The target is an ANTAR domain-containing protein, possibly a single domain of it, with the sequence: MERASHDSGDAADRLRELQKEVEQLKEAVTSHAVVDQAIGMVVALGRITPEQGWTVLKEVSQHTNTKLRHVAELVLAWGGGTGEMPEEIRAELEKALGRCGPTQIPGTPQE

The starting binder is a nanobody, numbered sequentially along its chain: QVQLVESGGGLVQPGGSLRLSCAASGFILYERFVNWYRQVPGQGLEWVTSITTKGETDYADSVKGRFTVSRDNPKSTVSLQMNSLKPEDTGVYYCMALNLTYLVLYHWGQGTQVTVSS

Predicted structure:
Amino acid sequence: MERASHDSGDAADRLRELQKEVEQLKEAVTSHAVVDQAIGMVVALGRITPEQGWTVLKEVSQHTNTKLRHVAELVLAWGGGTGEMPEEIRAELEKALGRCGPTQIPGTPQE
Amino acid sequence: QVQLVESGGGLVQPGGSLRLSCAASGFILYERFVNWYRQVPGQGLEWVTSITTKGETDYADSVKGRFTVSRDNPKSTVSLQMNSLKPEDTGVYYCMALNLTYLVLYHWGQGTQVTVSS
Repeated sequence: MERASHDSGDAADRLRELQKEVEQLKEAVTSHAVVDQAIGMVVALGRITPEQGWTVLKEVSQHTNTKLRHVAELVLAWGGGTGEMPEEIRAELEKALGRCGPTQIPGTPQE
Repeated sequence: QVQLVESGGGLVQPGGSLRLSCAASGFILYERFVNWYRQVPGQGLEWVTSITTKGETDYADSVKGRFTVSRDNPKSTVSLQMNSLKPEDTGVYYCMALNLTYLVLYHWGQGTQVTVSS
């Protein structure tokens, strides 16, 4: 079978498209990793599930009009000791932890 | 010796009012984000309301307009004024103090029973 002449001279255009897709995928992977790390921190702080941790971060993002990745970066910088959490972000994080966090009354002194 | 103690629960008829109090012992409550929860029969734990250190408040839709949360910083207490009570408000009410900087994120009270019944 011969190589089809329909294999167009658009190879340069296709390469450019693939390169753009690769760069977009790299950015997506980096963004997901940062958010996942922040979820882990919120899970530890709140003693909640990862699904609840994601919900907490999403609510903070929505209520502060701050991109989810940026919220995650602020949480990670604060937790790592390399930055202070802005008061608006901290307040919304505490609000979200109260609303979305505990689903059980913790073990208190029992008689 | 850190404690939260709720008080003010009781039996009340529909349409009645109660005022719950949450008092801290061994720490200063006005530096804490405070939440109220209730455990309603047949349901799990339900968030009711919050008050921030700056006095900003938020309410669950089911209680908005009927309940008012407030804080008295000199007395280190948080109060929940409950008006126009309904049978579905029956449950055990808990206060919780939240602070992100502590290893133990949540401090819980023992709960106070609220019963709304004819």

None of these binders has been made or tested, and every structure and outcome described here is computed.

What happens when the starting nanobody, our baseline, receives E56L in CDR2 and L100I in CDR3?

Prediction: The calculation has no real preference. The baseline has no reliable placement on the target, whereas here the binder's Ile100 rests against target Trp78, Met85, Arg90, Leu93 and Glu94, with a backbone hydrogen bond to Glu94. Leu56 finds no lasting partner. The largely hydrophobic patch suits isoleucine, but these contacts bring no overall gain, so the baseline stays.

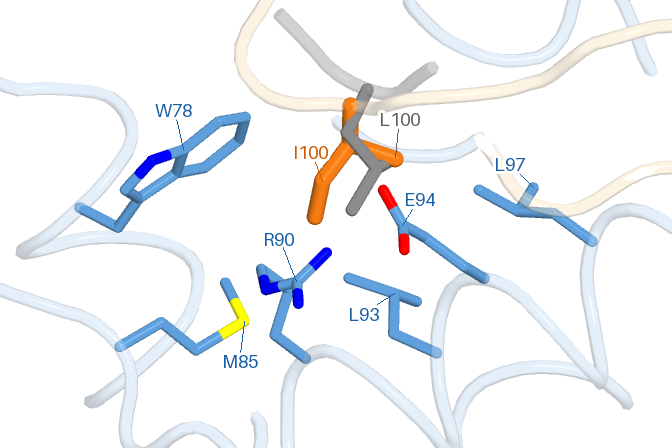
L100I beside target Trp78, Met85, Arg90, Leu93 and Glu94, with the old side chain gray, the new one orange and target residues blue. The close-ups each come from a single predicted structure, whose polar contacts are dashed; the description keeps to bonds found in a majority of the models.

How does the design respond to smaller CDR3 side chains, with L105G and Y106N?

Prediction: Predicted binding is essentially unchanged. The binder's Gly105 makes no consistent contact, and Asn106 only grazes target Leu45, offering little hydrophobic surface to a leucine.

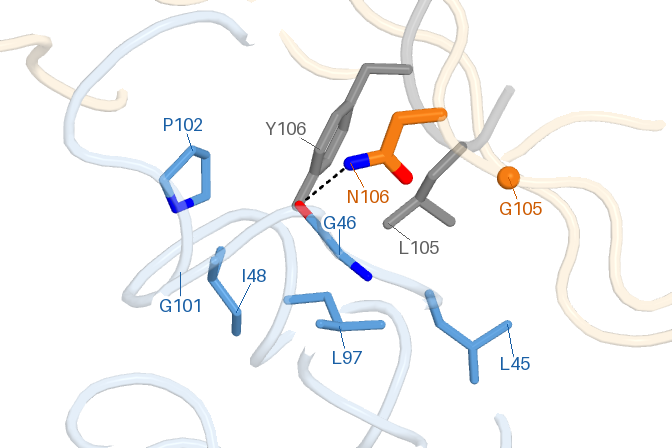
Y106N and L105G with target Leu45, Gly46, Ile48 and Pro102.

What if isoleucine enters both CDR2 and CDR3, through E56I and L98I?

Prediction: The predicted effect is negative. One mutation removes a charge and the other moves a side-chain branch closer to the backbone. Neither this design nor the baseline docks reliably, so contacts cannot explain the decline.

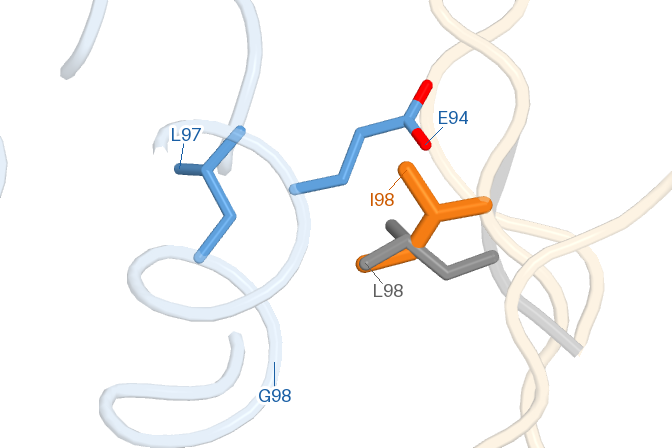
L98I with target Glu94, Leu97 and Gly98.

Consider an aromatic mutation in each loop: F33W in CDR1, D58W in CDR2 and Y106F in CDR3. What follows?

Prediction: This design is disfavored by the calculation. It adds bulky rings and gives up a charge and a hydroxyl, but its placement remains uncertain and no single mutation can be blamed.

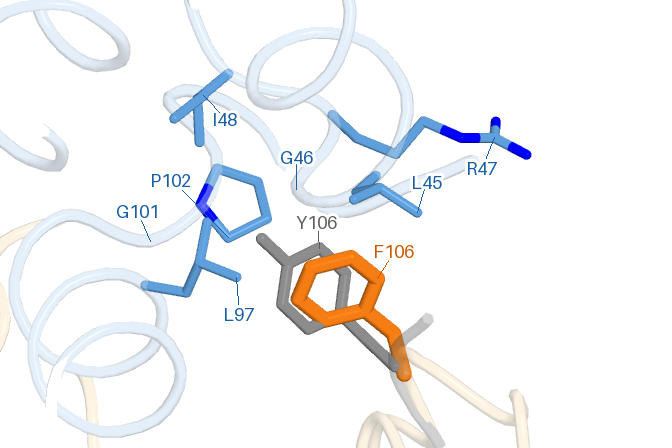
Y106F with target Leu45, Gly46, Arg47 and Pro102.

How does Y106F fare alongside F33Y in CDR1 and L100M in CDR3?

Prediction: Predicted binding stays about level with the baseline, although a placement now emerges. The binder's Tyr33 lies against target Glu94 and Lys95, and Phe106 against target Leu45 and Gly46. Flexible, nonpolar Met100 meets the target's Trp78, Leu93 and Glu94, hydrogen bonding to Glu94 through its backbone as Ile100 does. The mutations are not kept.

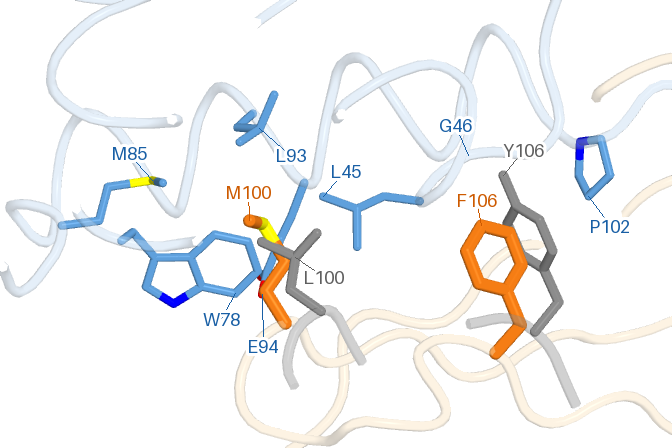
L100M and Y106F with target Leu45, Gly46, Trp78, Leu93 and Glu94.

What comes of pairing F33W in CDR1 with D58S in CDR2?

Prediction: Predicted binding is weaker, and again there is no dependable model of the contacts. Both designs with binder Trp33 fall behind, which hints that its bulk is unwelcome, though both also lose Asp58.

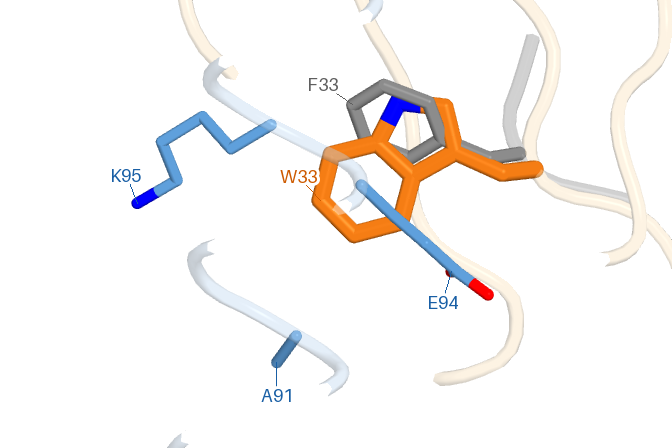
F33W with target Ala91, Glu94 and Lys95.

Suppose CDR3 trades leucines for an acid and an aromatic ring, with L100E and L103F. Which way does the design move?

Prediction: The calculation disfavors it, and the docking stays unresolved. If binder position 100 faces the patch seen earlier, glutamate would put a negative charge among hydrophobic groups and near target Glu94. That is only an inference, and Phe103 could also be responsible.

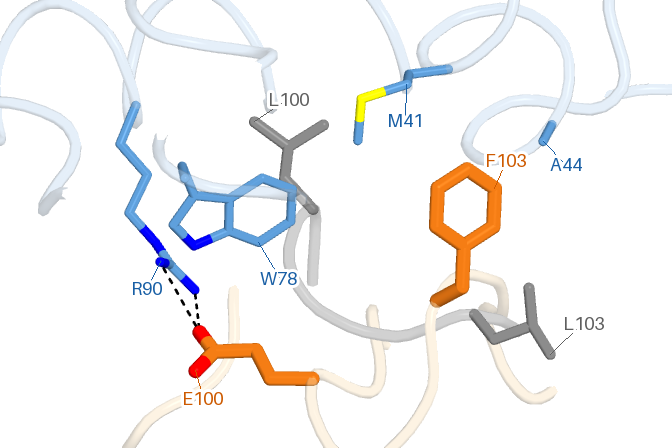
L100E and L103F with target Met41, Ala44, Trp78 and Arg90, the old binder overlaid on the new pose.

What do polar side chains do in CDR1 and CDR3, with F33N and L103T?

Prediction: Predicted binding is much stronger, and this design becomes the baseline. The binder now has a defined placement, with its Leu100 on the patch around target Trp78 and Leu93. Yet Asn33 only brushes target Glu94 and Lys95, and Thr103 has no steady partner, so their own contacts do not explain the gain. Shedding bulky hydrophobic groups may let the loops settle against the target, but the two contributions cannot be separated.

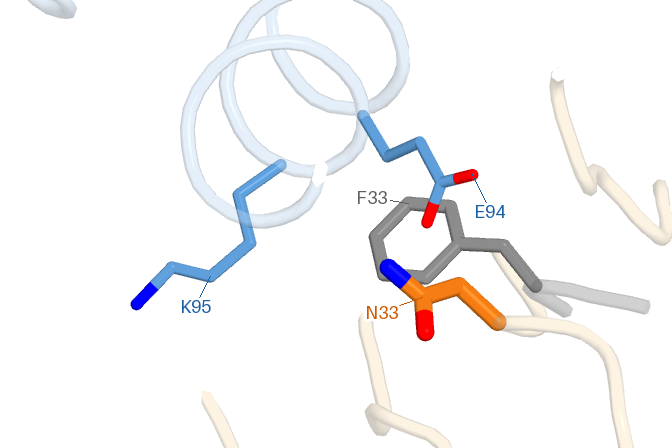
F33N with target Glu94 and Lys95.

With Asn33 and Thr103 in place, what is the effect of N99R and L100V in CDR3?

Prediction: The modelled interface improves, and both mutations are carried forward. The binder's Asn99 only skimmed target Arg90 and Glu94, and its replacement, Arg99, brings a like charge near Arg90, normally a liability. Val100 gives up leucine's contact with target Leu97 but keeps Trp78, Arg90, Leu93, Glu94 and the backbone hydrogen bond.

The whole binder also shifts. Its Leu98 reaches target Leu97, its Val104 meets target Leu45, and its Thr101 exchanges packing on Arg90 for a backbone hydrogen bond to Trp78, while its Tyr106 loses a hydrogen bond to the Leu45 backbone. This reseating plausibly outweighs the repulsion, though neither mutation can be credited alone.

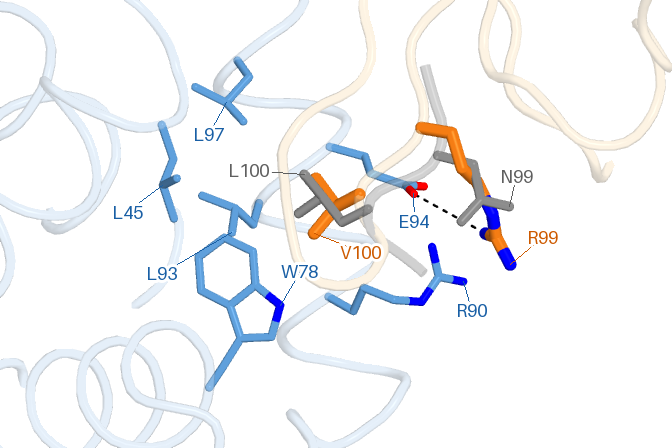
L100V and N99R with target Trp78, Arg90, Leu93, Glu94 and Leu97.

Next come I28A and R32F in CDR1, with L105I in CDR3. What do they do?

Prediction: The predicted effect is positive, making this the new baseline. None of these positions holds a steady target contact before or after. However, the binder's Arg99 no longer sits close to target Arg90, so the benefit may be indirect, through a loop adjustment that eases the repulsion.

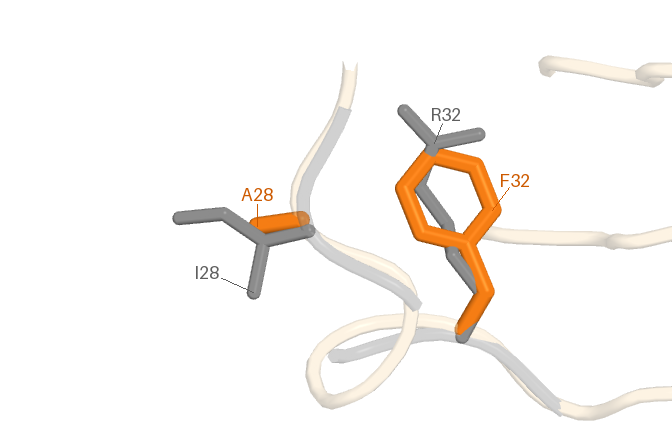
R32F and I28A, with no target residue near enough to draw.

What if the CDR3 mutations V100G and T101I move hydrophobic bulk one position along?

Prediction: The modelled interface deteriorates sharply. The binder's Gly100 keeps the backbone hydrogen bond to target Glu94 but loses all of valine's packing. Ile101 takes over the patch of target Trp78, Met85, Arg90, Leu93 and Glu94, without the backbone bond that Thr101 made to Trp78. The binder's Tyr102 gains packing on Trp78, while its Val104 leaves target Gly46 and Leu97. Filling the patch from the neighboring position seems to disturb the rest of the loop, and glycine's flexibility may add to the cost.

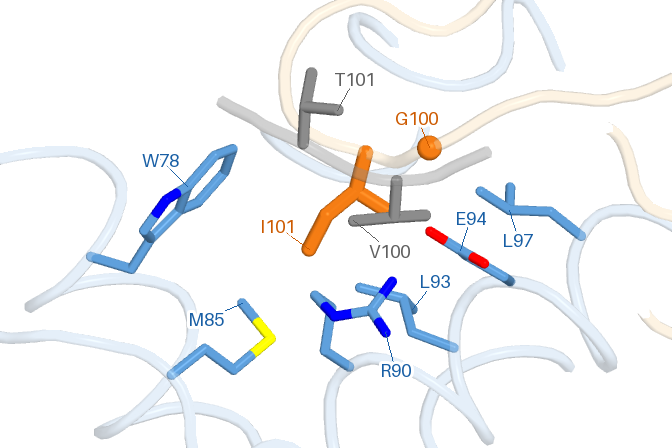
V100G and T101I with target Trp78, Met85, Arg90, Leu93 and Glu94.

How does the baseline take G55Y and D58E, both in CDR2?

Prediction: Predicted binding is about the same. Binder position 55 stays free of lasting contacts. Glu58 preserves the salt bridge that Asp58 makes with the target's Arg99 and adds some packing against it, so either acid appears to suit this partner. The baseline stands.

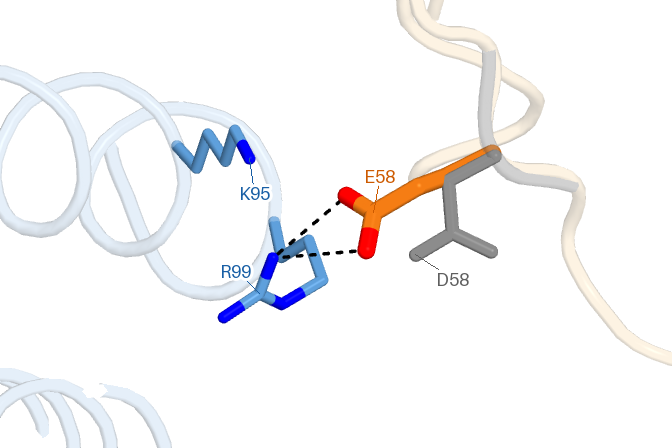
D58E with target Lys95 and Arg99.

And if D58S in CDR2 is combined with L98I in CDR3?

Prediction: The predicted effect is roughly neutral. The binder's Ser58 loses the salt bridge to target Arg99, and Ile98 keeps leucine's contact with target Leu97 but not with Glu94. Binder Tyr106 also slips off target Arg47. Meanwhile, binder Asn33 now packs against Glu94 and hydrogen bonds to it, which may offset the losses. The salt bridge looks dispensable in this setting, but the baseline is retained.

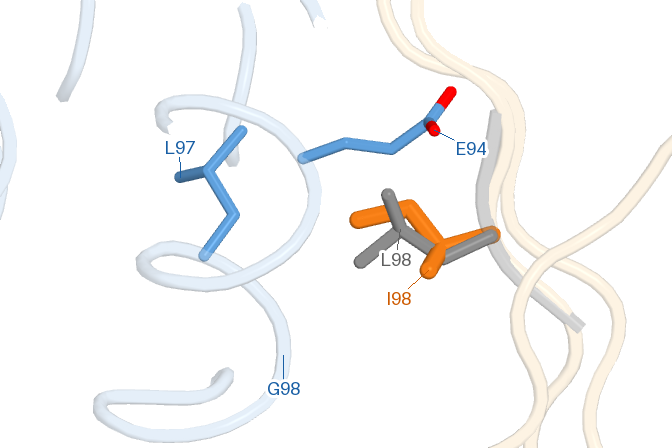
L98I with target Glu94, Leu97 and Gly98.

Where does N33Q in CDR1 lead, together with V104I and Y106K in CDR3?

Prediction: The modelled interface neither improves nor deteriorates appreciably. The binder's Gln33, longer than asparagine, packs on target Glu94 and hydrogen bonds to its backbone. Ile104 adds target Trp78 to valine's contacts with Leu45, Gly46 and Leu97. Lys106 still hydrogen bonds to the target's Gly46 backbone, but lacks the tyrosine ring's packing on Gly46, Arg47 and Pro102. The binder's own framework Leu45 now touches that proline. Gains and losses may cancel, and nothing is carried forward.

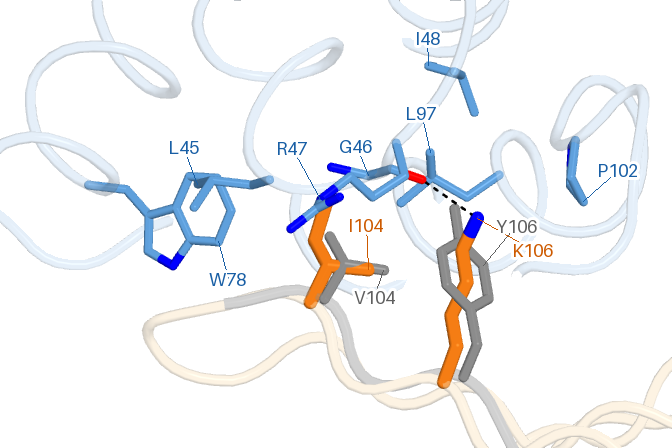
V104I and Y106K with target Leu45, Gly46, Arg47, Trp78, Leu97 and Pro102.

What is the result of M96L, R99L and V100T, all in CDR3?

Prediction: Predicted binding is reduced. The binder's Leu96 sits more closely on target Pro102 than methionine did, and Leu99 grazes target Glu94 just as arginine did. Thr100 resembles valine in shape but has a hydroxyl in place of a methyl. It makes hydrogen bonds to target Arg90 and Glu94 and loses the packing on Trp78, Arg90 and Leu93, while binder Val104 leaves target Gly46. The likeliest reading is that polar bonds are a poor substitute for hydrophobic packing here, although V100T is not tested alone.

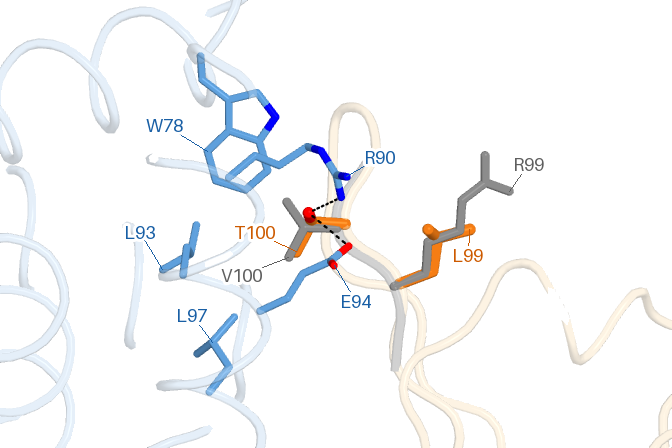
V100T and R99L with target Trp78, Arg90, Leu93 and Glu94.

What about T101A, Y102S and V104I, also in CDR3?

Prediction: Predicted binding is practically unchanged. The binder's Ala101 keeps the hydrogen bond to target Trp78, which needs only its backbone, and Ser102 skims that residue as tyrosine did. Ile104 retains target Leu45 and Leu97 and swaps Gly46 for Trp78, while binder Tyr106 loses target Arg47. Small side chains thus seem sufficient at binder positions 101 and 102, and the baseline remains.

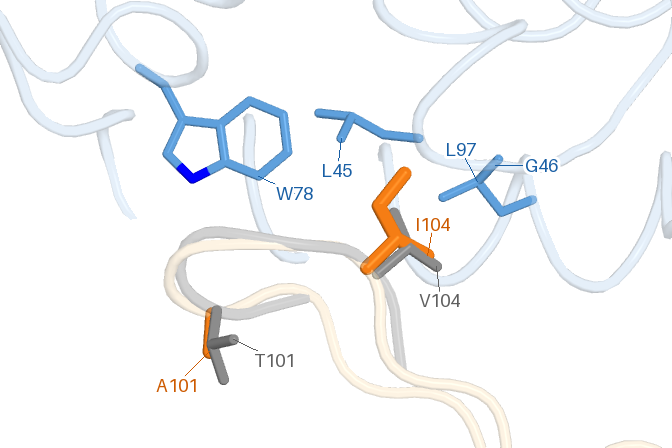
V104I and T101A with target Leu45, Gly46, Trp78 and Leu97.

The best design overall carries I28A, R32F, F33N, N99R, L100V, L103T and L105I. It has a confidently modelled interface and far stronger predicted binding than the start, and its sequence is: QVQLVESGGGLVQPGGSLRLSCAASGFALYEFNVNWYRQVPGQGLEWVTSITTKGETDYADSVKGRFTVSRDNPKSTVSLQMNSLKPEDTGVYYCMALRVTYTVIYHWGQGTQVTVSS

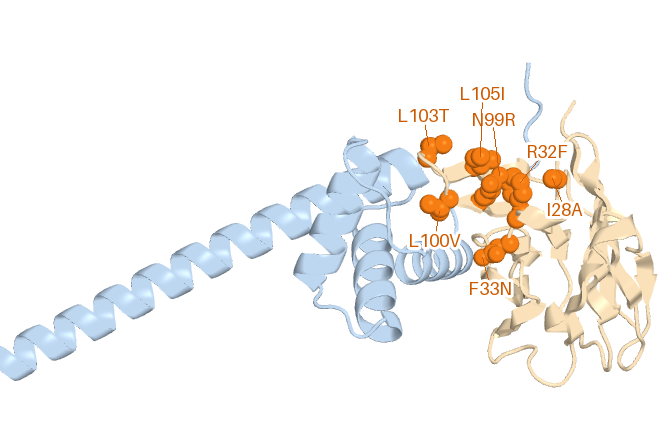
The whole final complex, with the target pale blue, the binder pale orange and side chains that differ from the start as orange spheres.

For this target, the predictions favor a CDR3 that lays compact hydrophobic side chains against the helices. Binder Val100 occupies the patch of target Trp78, Arg90, Leu93 and Glu94, while Leu98 covers target Glu94 and Leu97, and Val104 covers target Leu45, Gly46 and Leu97. Isoleucine appears acceptable at 98 and 104. Backbone hydrogen bonds from binder positions 100 and 101 hold the loop to Glu94 and Trp78, and binder Tyr106 supplies both a hydrogen bond and ring packing around target Gly46, Arg47 and Pro102.

Around this core, the binder's Glu56 and Asp58 pair with target Lys95 and Arg99, though the latter bridge can be lost at little predicted cost. Binder Thr52 also rests on Lys95, and Asn35 on target Gly98. The framework takes part too, with Tyr37 hydrogen bonding to the Gly98 backbone, Trp47 lying against target Arg99, and Trp108 against target Pro102 and Pro106.

The calculations favor designs with a modest polar residue at binder position 33 and threonine at 103. They disfavor those with tryptophan at 33, with glycine, threonine or glutamate at 100, or with the hydrophobic anchor moved to 101. Since these mutations always come with others, each is a caution and not an isolated effect.